Shaping a minibinder against the antitoxin HigA

A phenylalanine sits at the end of a helix in HigA, its aromatic ring flanked by aspartates. That mix of nonpolar and charged groups runs through the site we are looking at on this HTH-type transcriptional regulator and antitoxin from Cytophagales.

Here is the target: MIKVIHNDALYQIYLSRIDELFDAEKGSPEGDELELLLTLVRLYEQENFSFPSLDPIEAIKNRMSDLNLKNKDLEPIMGDAGNISKILNGKRSLTVDMIRGLSEKLGLPLEVLVGKLPKELA

Our starting minibinder has 66 residues and meets it with two helices: SPLTPEQRLQYNKQLLRTHILFKMVKRIAKEYKENDPGNKDQIALLEILAEYYDKEMAEITAILAQ

Structure prediction before any mutation:
């Protein structure tokens, strides 16, 4: 019986099952089970890991605060204030060039700034 | 420096999770290449992330081999 994950042992069992079902066809019974397991694993990770997914935008904002930087200090990397505001509010994505420039300027690892694929994957 | 049974369990869990993430990233990158090849920035980001996970898996595998 598939149920909400309350402990690490069940989490590991579900990760193993996800790996077995990874190539399951969308819409099949196996594909439906895979989607459910991914959802449950995601919920457990969100509840039980105090990070790690600093959202890339939050990581940028935190480092700007640490370094006492303002949006205008990012214009050489990210373009005008309108574009910066859209990115920092999640309305526009970071480009590869922006990620490289922000990593250098803010001292953030590339992995943090690349962030993630849709949250369903994390 | 041998791993304790508890440490070995944690590394195996990390390896399994990283392997799943690697496979997902590779699949999504493939889907972008097939369905939206003009989205080169997203494809490049996915490939960078895949390389990161591949490196992490190699490091964990080396730790587990000790």
């Amino acid at each position: 019986m598939i149920k909400v994950i309350h402990n690490d042992a069940l989490y590991q069992i579900y990760l193993s099952r996800i790996d077995e079902l990874f190539d399951a066809e969308k819409g099949s019974p196996e594909g439906d089970e895979l989607e459910l397991l991914l959802t449950l694993v995601r919920l457990y990770e969100q509840e039980n890991f105090s990070f790690p997914s600093l959202d890339p935008i939050e990581a940028i904002k935190n480092r700007m605060s640490d370094l006492n930087l303002k949006n205008k200090d990012l214009e050489p990397i990210m373009g005008d204030a309108g574009n910066i505001s859209k990115i920092l509010n999640g309305k526009r994505s970071l480009t590869v060039d922006m990620i490289r420039g922000l990593s250098e300027k803010l001292g953030l690892p590339l992995e943090v700034l690349v962030g993630k694929l849709p949250k369903e994957l994390a | 420096s041998p791993l304790t049974p508890e440490q070995r369990l944690q590394y195996n869990k990390q390896l399994l999770r990283t392997h799943i993430l690697f496979k997902m990233v590779k699949r999504i990158a493939k889907e972008y290449k097939e369905n939206d090849p003009g989205n080169k920035d997203q494809i490049a980001l996915l490939e960078i992330l895949a390389e990161y996970y591949d490196k992490e898996m190699a490091e964990i595998t080396a730790i587990l081999a000790q």

All structures and binding effects here are computed rather than measured, so they may be mistaken. Edits are always on the binder, and we compare each mutant with the current lead, initially the starting design.

We begin with glutamine in place of Leu16, isoleucine in place of Arg27 and threonine in place of Asp41. On the first helix, Leu16 rests against the target's Leu15, Ser16 and Asp19, and Arg27 grazes its Phe22. Asp41, on the second, has no lasting contact. The predicted effect is negative. No reliable binding arrangement emerges, and we cannot divide the blame among the edits.

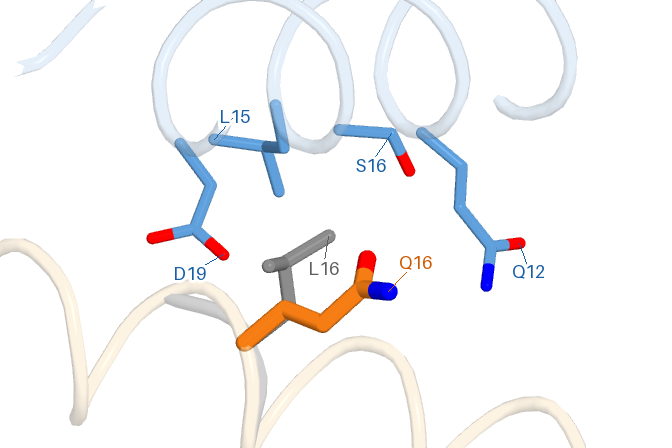
Glutamine in place of Leu16 is overlaid on the earlier pose near target Leu15, Ser16 and Asp19, with the old side chain gray, the new one orange and target residues blue. The close-ups each come from a single predicted structure, whose polar contacts are dashed; the text goes by what most predictions agree on, which may be fewer bonds.

Now take isoleucine in place of Leu16 alone, facing those same three target residues. This is computed to be unfavorable. The binder's placement is again uncertain; perhaps branching next to the backbone suits this helix less well.

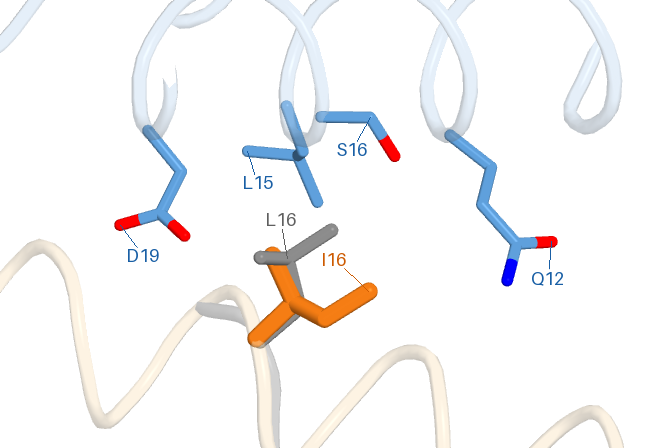
Isoleucine in place of Leu16 is overlaid on the earlier pose beside target Leu15, Ser16 and Asp19.

Further along the first helix comes alanine in place of Val25, which touches the target's Leu117. The edit is predicted to be harmless, though no help, and the current lead stays. Alanine has no steady partner, suggesting that the contact contributes little here.

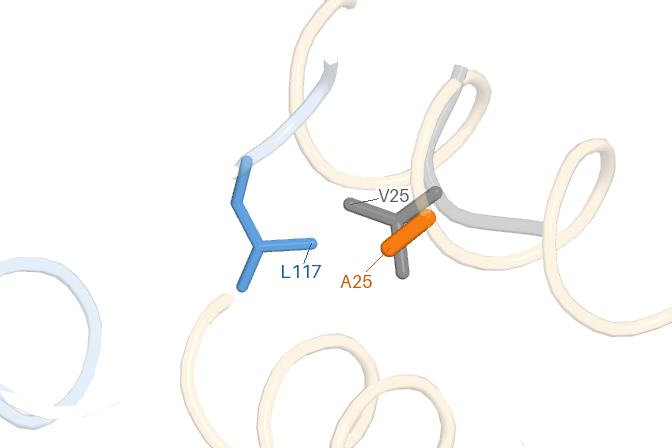
Alanine in place of Val25 appears with target Leu117.

Next is isoleucine in place of Lys13, a first-helix residue that lies against the target's Asp8 and Tyr11 and forms a salt bridge with that aspartate. The predicted effect is strongly positive, and this mutant becomes the current lead. Isoleucine touches target Asp8, Tyr11 and Gln12. The binder's Leu9 now meets target Asp8 and Gln12, and its Gln10 hydrogen-bonds to Asp8, although binder Leu16 and Arg17 each lose some packing. A compact nonpolar side chain probably seats this end of the helix better, outweighing the salt bridge.

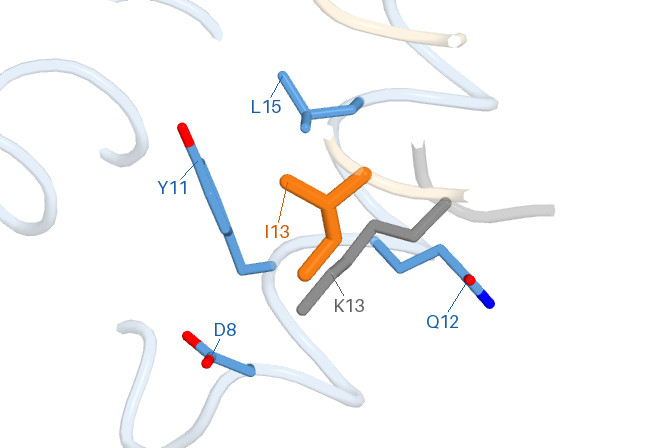
Isoleucine in place of Lys13 is shown among target Asp8, Tyr11, Gln12 and Leu15.

On that background we put valine in place of Ile13, valine in place of Ile20 and glutamate in place of Lys23. Ile13 has the contacts just described, Ile20 lies on target Leu15, Ile18 and Asp19, and Lys23 pairs with target Asp19 while leaning on Phe22. Together they are predicted to be very harmful. There is no dependable complex to inspect, but shorter side chains and a reversed charge are both plausible causes.

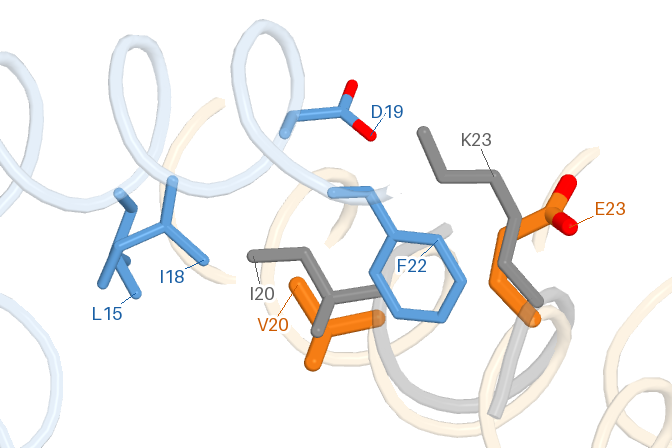
Valine in place of Ile20 and glutamate in place of Lys23 are overlaid on the earlier pose near target Leu15, Ile18, Asp19 and Phe22.

Over on the second helix, consider phenylalanine in place of Leu49, which touches the target's Glu111 and Val114. The predicted effect is neutral, so leucine stays. The ring also reaches target Leu110 and Leu117, but broader contact brings no evident gain.

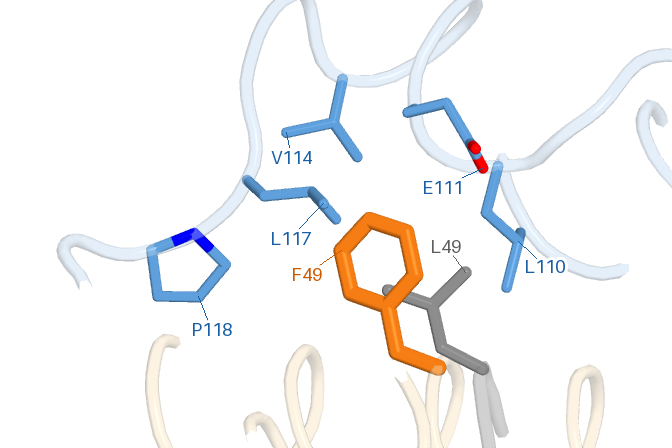
Phenylalanine in place of Leu49 is drawn with target Leu110, Glu111, Val114 and Leu117.

We return to isoleucine in place of Leu16, which in the current lead meets target Gln12, Leu15 and Ser16. This time it is computed to make little difference, and is not kept. Isoleucine retains Leu15 and Ser16, while binder Ile48 loses target Leu110. With Ile13 nearby, the helix may tolerate the change more easily.

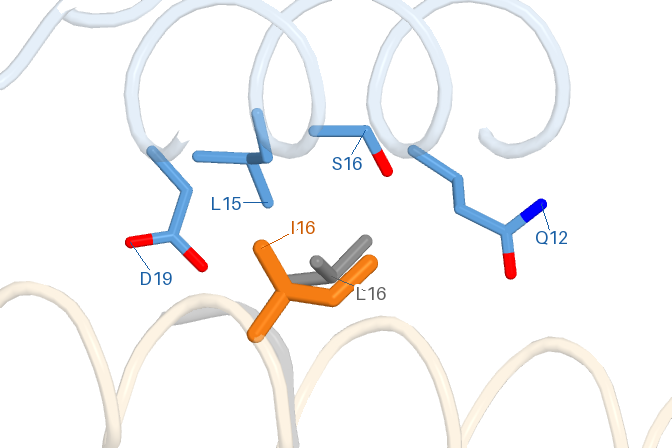
Isoleucine in place of Leu16 is seen beside target Gln12, Leu15 and Ser16.

What about methionine in place of Ile48, on the second helix against the target's Val96, Arg100 and Leu110? Predicted binding is about the same, and the current lead stands. Methionine touches the same residues, so this patch seems to accept more than one nonpolar shape.

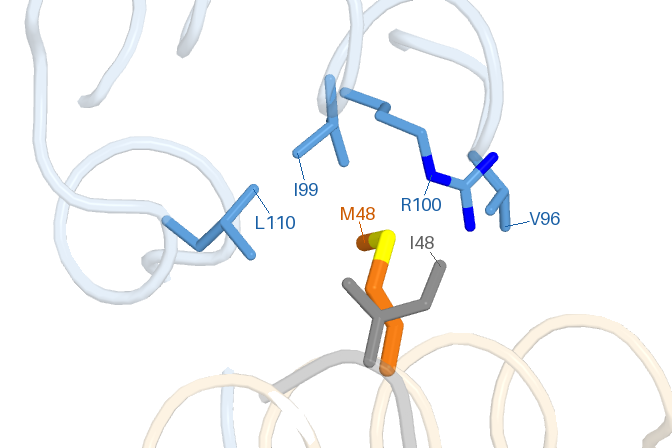
Methionine in place of Ile48 appears with target Val96, Ile99, Arg100 and Leu110.

The next mutant has aspartate in place of Lys23. The lysine forms a salt bridge with target Asp19, hydrogen-bonds to its backbone and lies along Phe22, our opening phenylalanine. The edit is computed to be highly unfavorable. No convincing pose remains. As with glutamate earlier, an acid would probably repel Asp19, and aspartate also lacks lysine's long carbon chain for covering the ring.

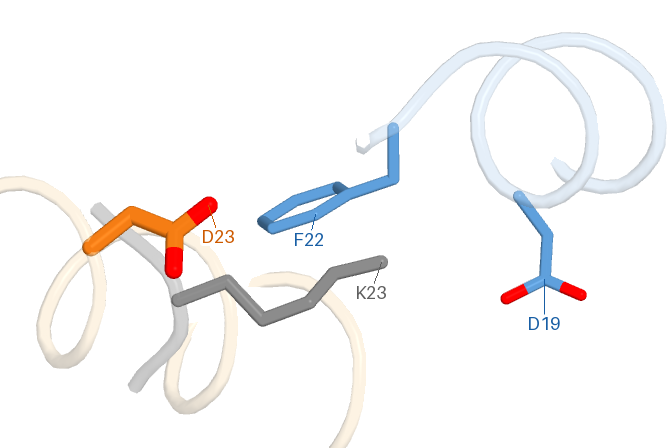
Aspartate in place of Lys23 is shown with target Asp19 and Phe22.

Now combine valine in place of Ile20, glutamine in place of Glu31 and glutamate in place of Tyr53. Ile20 covers target Leu15, Ile18 and Asp19, Glu31 sits near the like charge of target Glu120, and Tyr53 touches target Glu111. The predicted effect is strongly negative, with no trustworthy placement. Lost packing at binder position 20 or a new acid facing Glu111 could be responsible, but neither is tested alone.

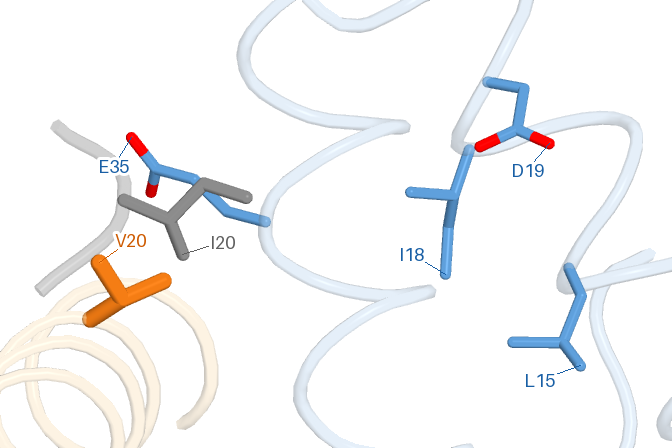
Valine in place of Ile20 is drawn near target Leu15, Ile18 and Asp19.

Suppose we put tyrosine in place of Ile13, against the target's Asp8, Tyr11 and Gln12. This is predicted to be very harmful. Tyrosine keeps Tyr11 and Gln12 but trades Asp8 for target Leu15. Binder Leu9 and Gln10 also lose Asp8, and binder Arg17 loses its hydrogen bond to Tyr11. The bulky ring seems to unseat this region, at a cost that new contacts elsewhere do not cover.

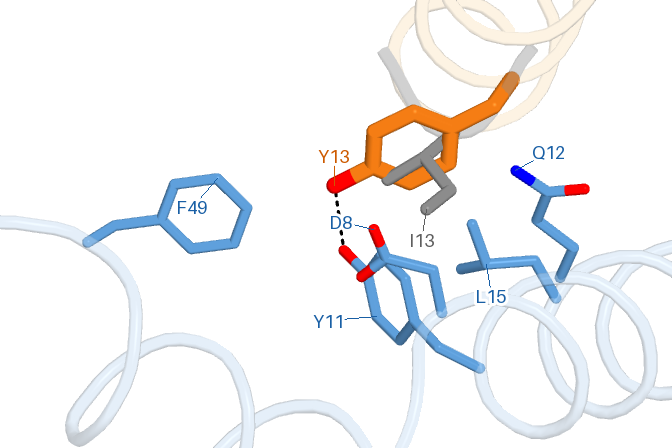
Tyrosine in place of Ile13 appears among target Asp8, Tyr11, Gln12 and Leu15.

Facing the same neighbors, we try threonine in place of Ile13. It is computed to be unfavorable. Threonine touches only target Tyr11, and binder Leu9 and Gln10 lose their contacts, despite added packing further along the helix. Threonine branches as isoleucine does, so size and nonpolar surface probably matter too.

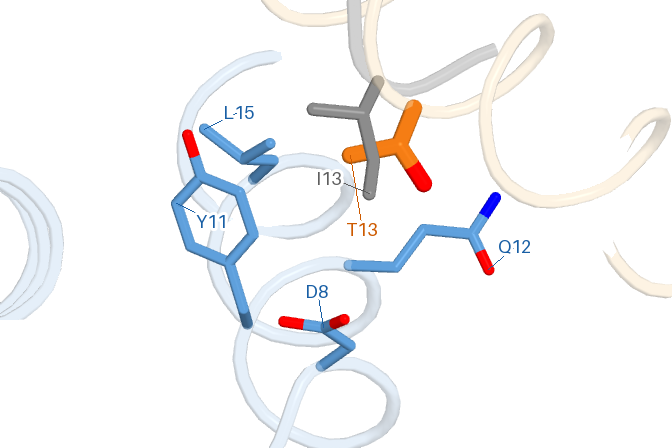
Threonine in place of Ile13 is shown with target Asp8, Tyr11 and Gln12.

Another mutant carries phenylalanine in place of Leu9, phenylalanine in place of Met24 and glutamate in place of Asp41. Leu9 meets target Asp8 and Gln12, Met24 rests on target Phe22, and Asp41 just brushes target Val96. The set is computed to be strongly unfavorable. The rings may crowd the interface, but without a credible pose the cause stays open.

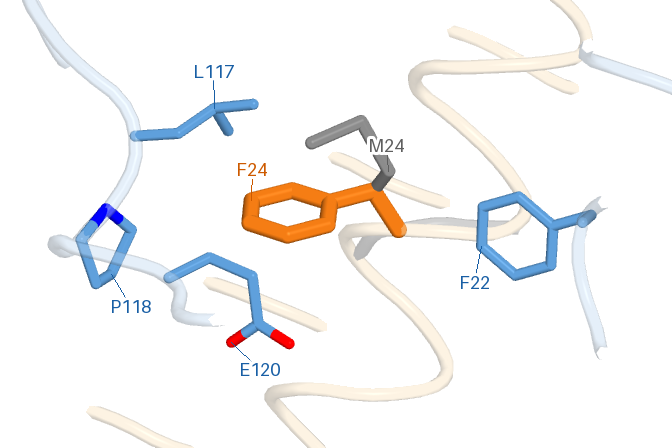
Phenylalanine in place of Met24 is overlaid on the earlier pose near target Phe22, Leu117, Pro118 and Glu120.

Then we have alanine in place of Ile28, leucine in place of Ile48 and phenylalanine in place of Leu49. Ile28 touches target Pro118 and Glu120; Ile48 meets target Val96, Arg100 and Leu110; and Leu49 meets target Glu111 and Val114. The combination is predicted to be helpful, and all three edits join the current lead. Ala28 keeps Glu120, Leu48 adds target Ile99, and Phe49 adds target Leu110, Leu117, Pro118 and Leu121. Elsewhere, binder Val25 reaches Leu121, binder Leu45 reaches Pro118, and binder Glu51 forms a salt bridge with Arg100. Since phenylalanine alone is neutral, its companions may help it settle, but no single edit can take the credit.

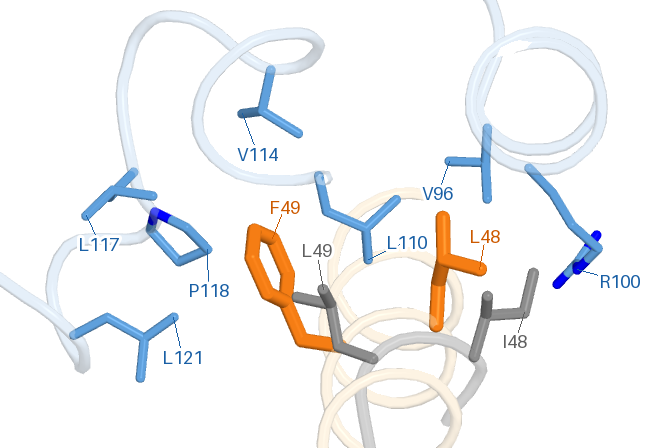
Phenylalanine in place of Leu49 and leucine in place of Ile48 appear with target Val96, Arg100, Leu110, Val114, Leu117, Pro118 and Leu121.

In this setting we revisit isoleucine in place of Leu16, which now touches target Leu15 and Ser16. The predicted effect is negligible, and leucine remains. Both contacts survive, consistent with either shape serving once Ile13 is present.

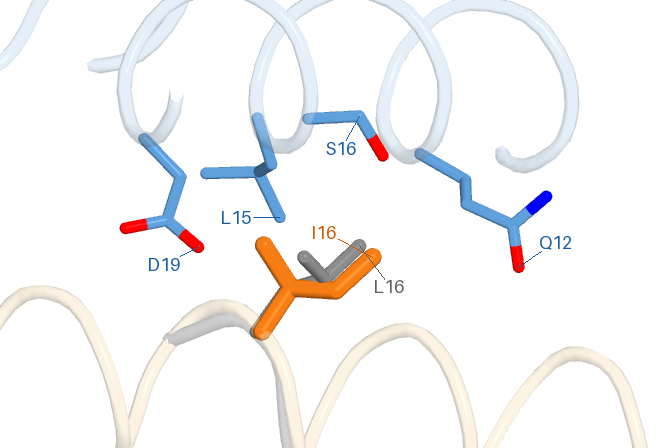
Isoleucine in place of Leu16 is drawn beside target Leu15 and Ser16.

One position along comes tyrosine in place of Arg17. The arginine lies against target Tyr11 and Leu15, hydrogen-bonds to Tyr11 and forms a salt bridge with target Glu45. Here the predicted effect is large and negative. Tyrosine touches target Leu15, Glu45 and Leu117 but makes neither polar link, and the second helix loses some packing. An uncharged ring apparently cannot stand in for those interactions.

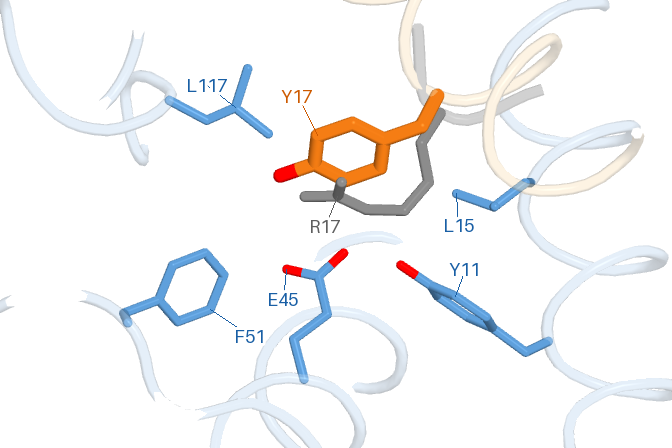
Tyrosine in place of Arg17 is shown with target Tyr11, Leu15, Glu45 and Leu117.

We also revisit alanine in place of Val25, whose partner is now the target's Leu121. This is computed to be favorable, and the mutant becomes the current lead. Alanine only skims Leu121, and binder Tyr53 loses that residue, so the contacts do not explain the gain. Possibly a smaller side chain eases crowding that is absent in the starting design, where the same edit is neutral.

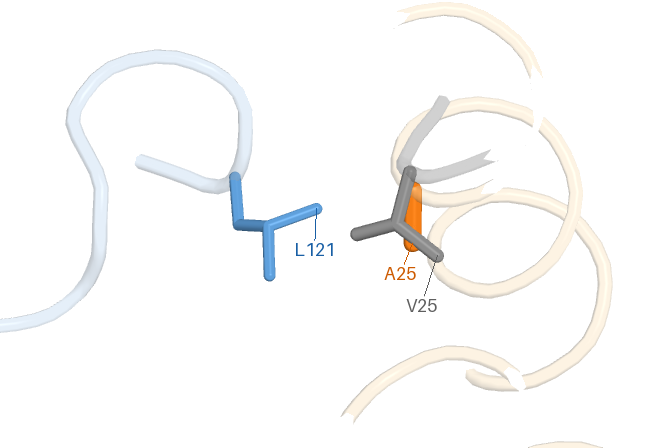
Alanine in place of Val25 appears beside target Leu121.

With that alanine aboard, take threonine in place of Ile13, which still touches target Asp8, Tyr11 and Gln12. The edit is predicted to be harmful. Threonine again keeps only Tyr11, while binder Leu9 loses Gln12 and binder Gln10 loses its hydrogen bond to Asp8. Once more, it seems too small or too polar.

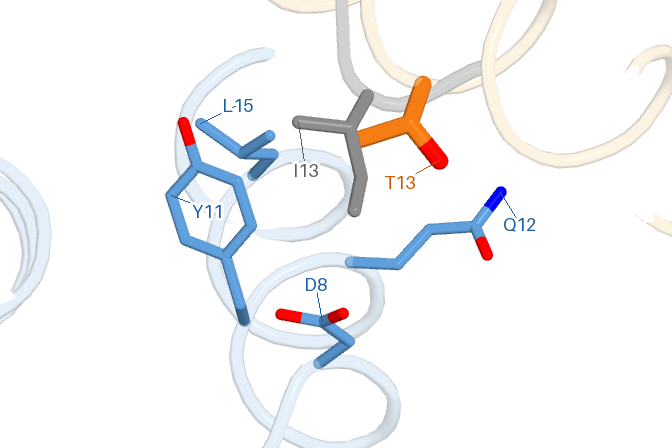
Threonine in place of Ile13 is seen among target Asp8, Tyr11, Gln12 and Leu15.

The best design overall carries Ile13, Ala25, Ala28, Leu48 and Phe49. It has a confidently modelled interface and is predicted to bind far better than the start.

Its sequence is: SPLTPEQRLQYNIQLLRTHILFKMAKRAAKEYKENDPGNKDQIALLELFAEYYDKEMAEITAILAQ

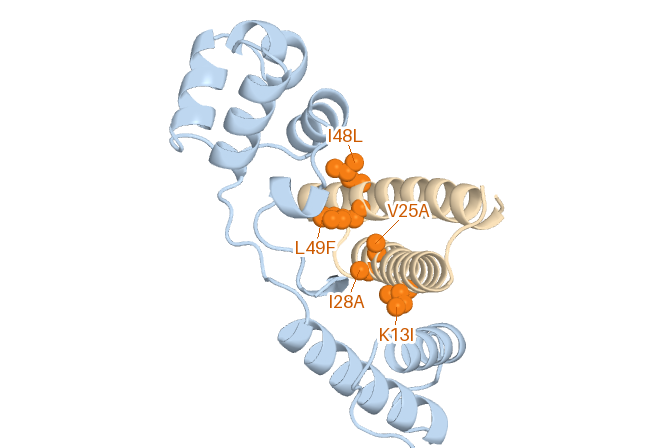
The whole final complex shows the target in pale blue and the binder in pale orange, with side chains that differ from the start as orange spheres.

So what does HigA want from a binder? On the first helix, the predictions favor isoleucine at position 13 against target Asp8, Tyr11 and Gln12, arginine at 17 for target Tyr11 and Glu45, and lysine at 23 for target Asp19 and Phe22. Leucine is the safer choice at 16, as is isoleucine at 20, though that position is changed only in combinations. On the second helix, they favor leucine at 48 and phenylalanine at 49 over the target's nonpolar patch from Val96 to Leu121, as a package with alanine at 28. In that setting they also prefer alanine at 25. They argue against lysine, threonine or tyrosine at 13, tyrosine at 17, and an acid at 23.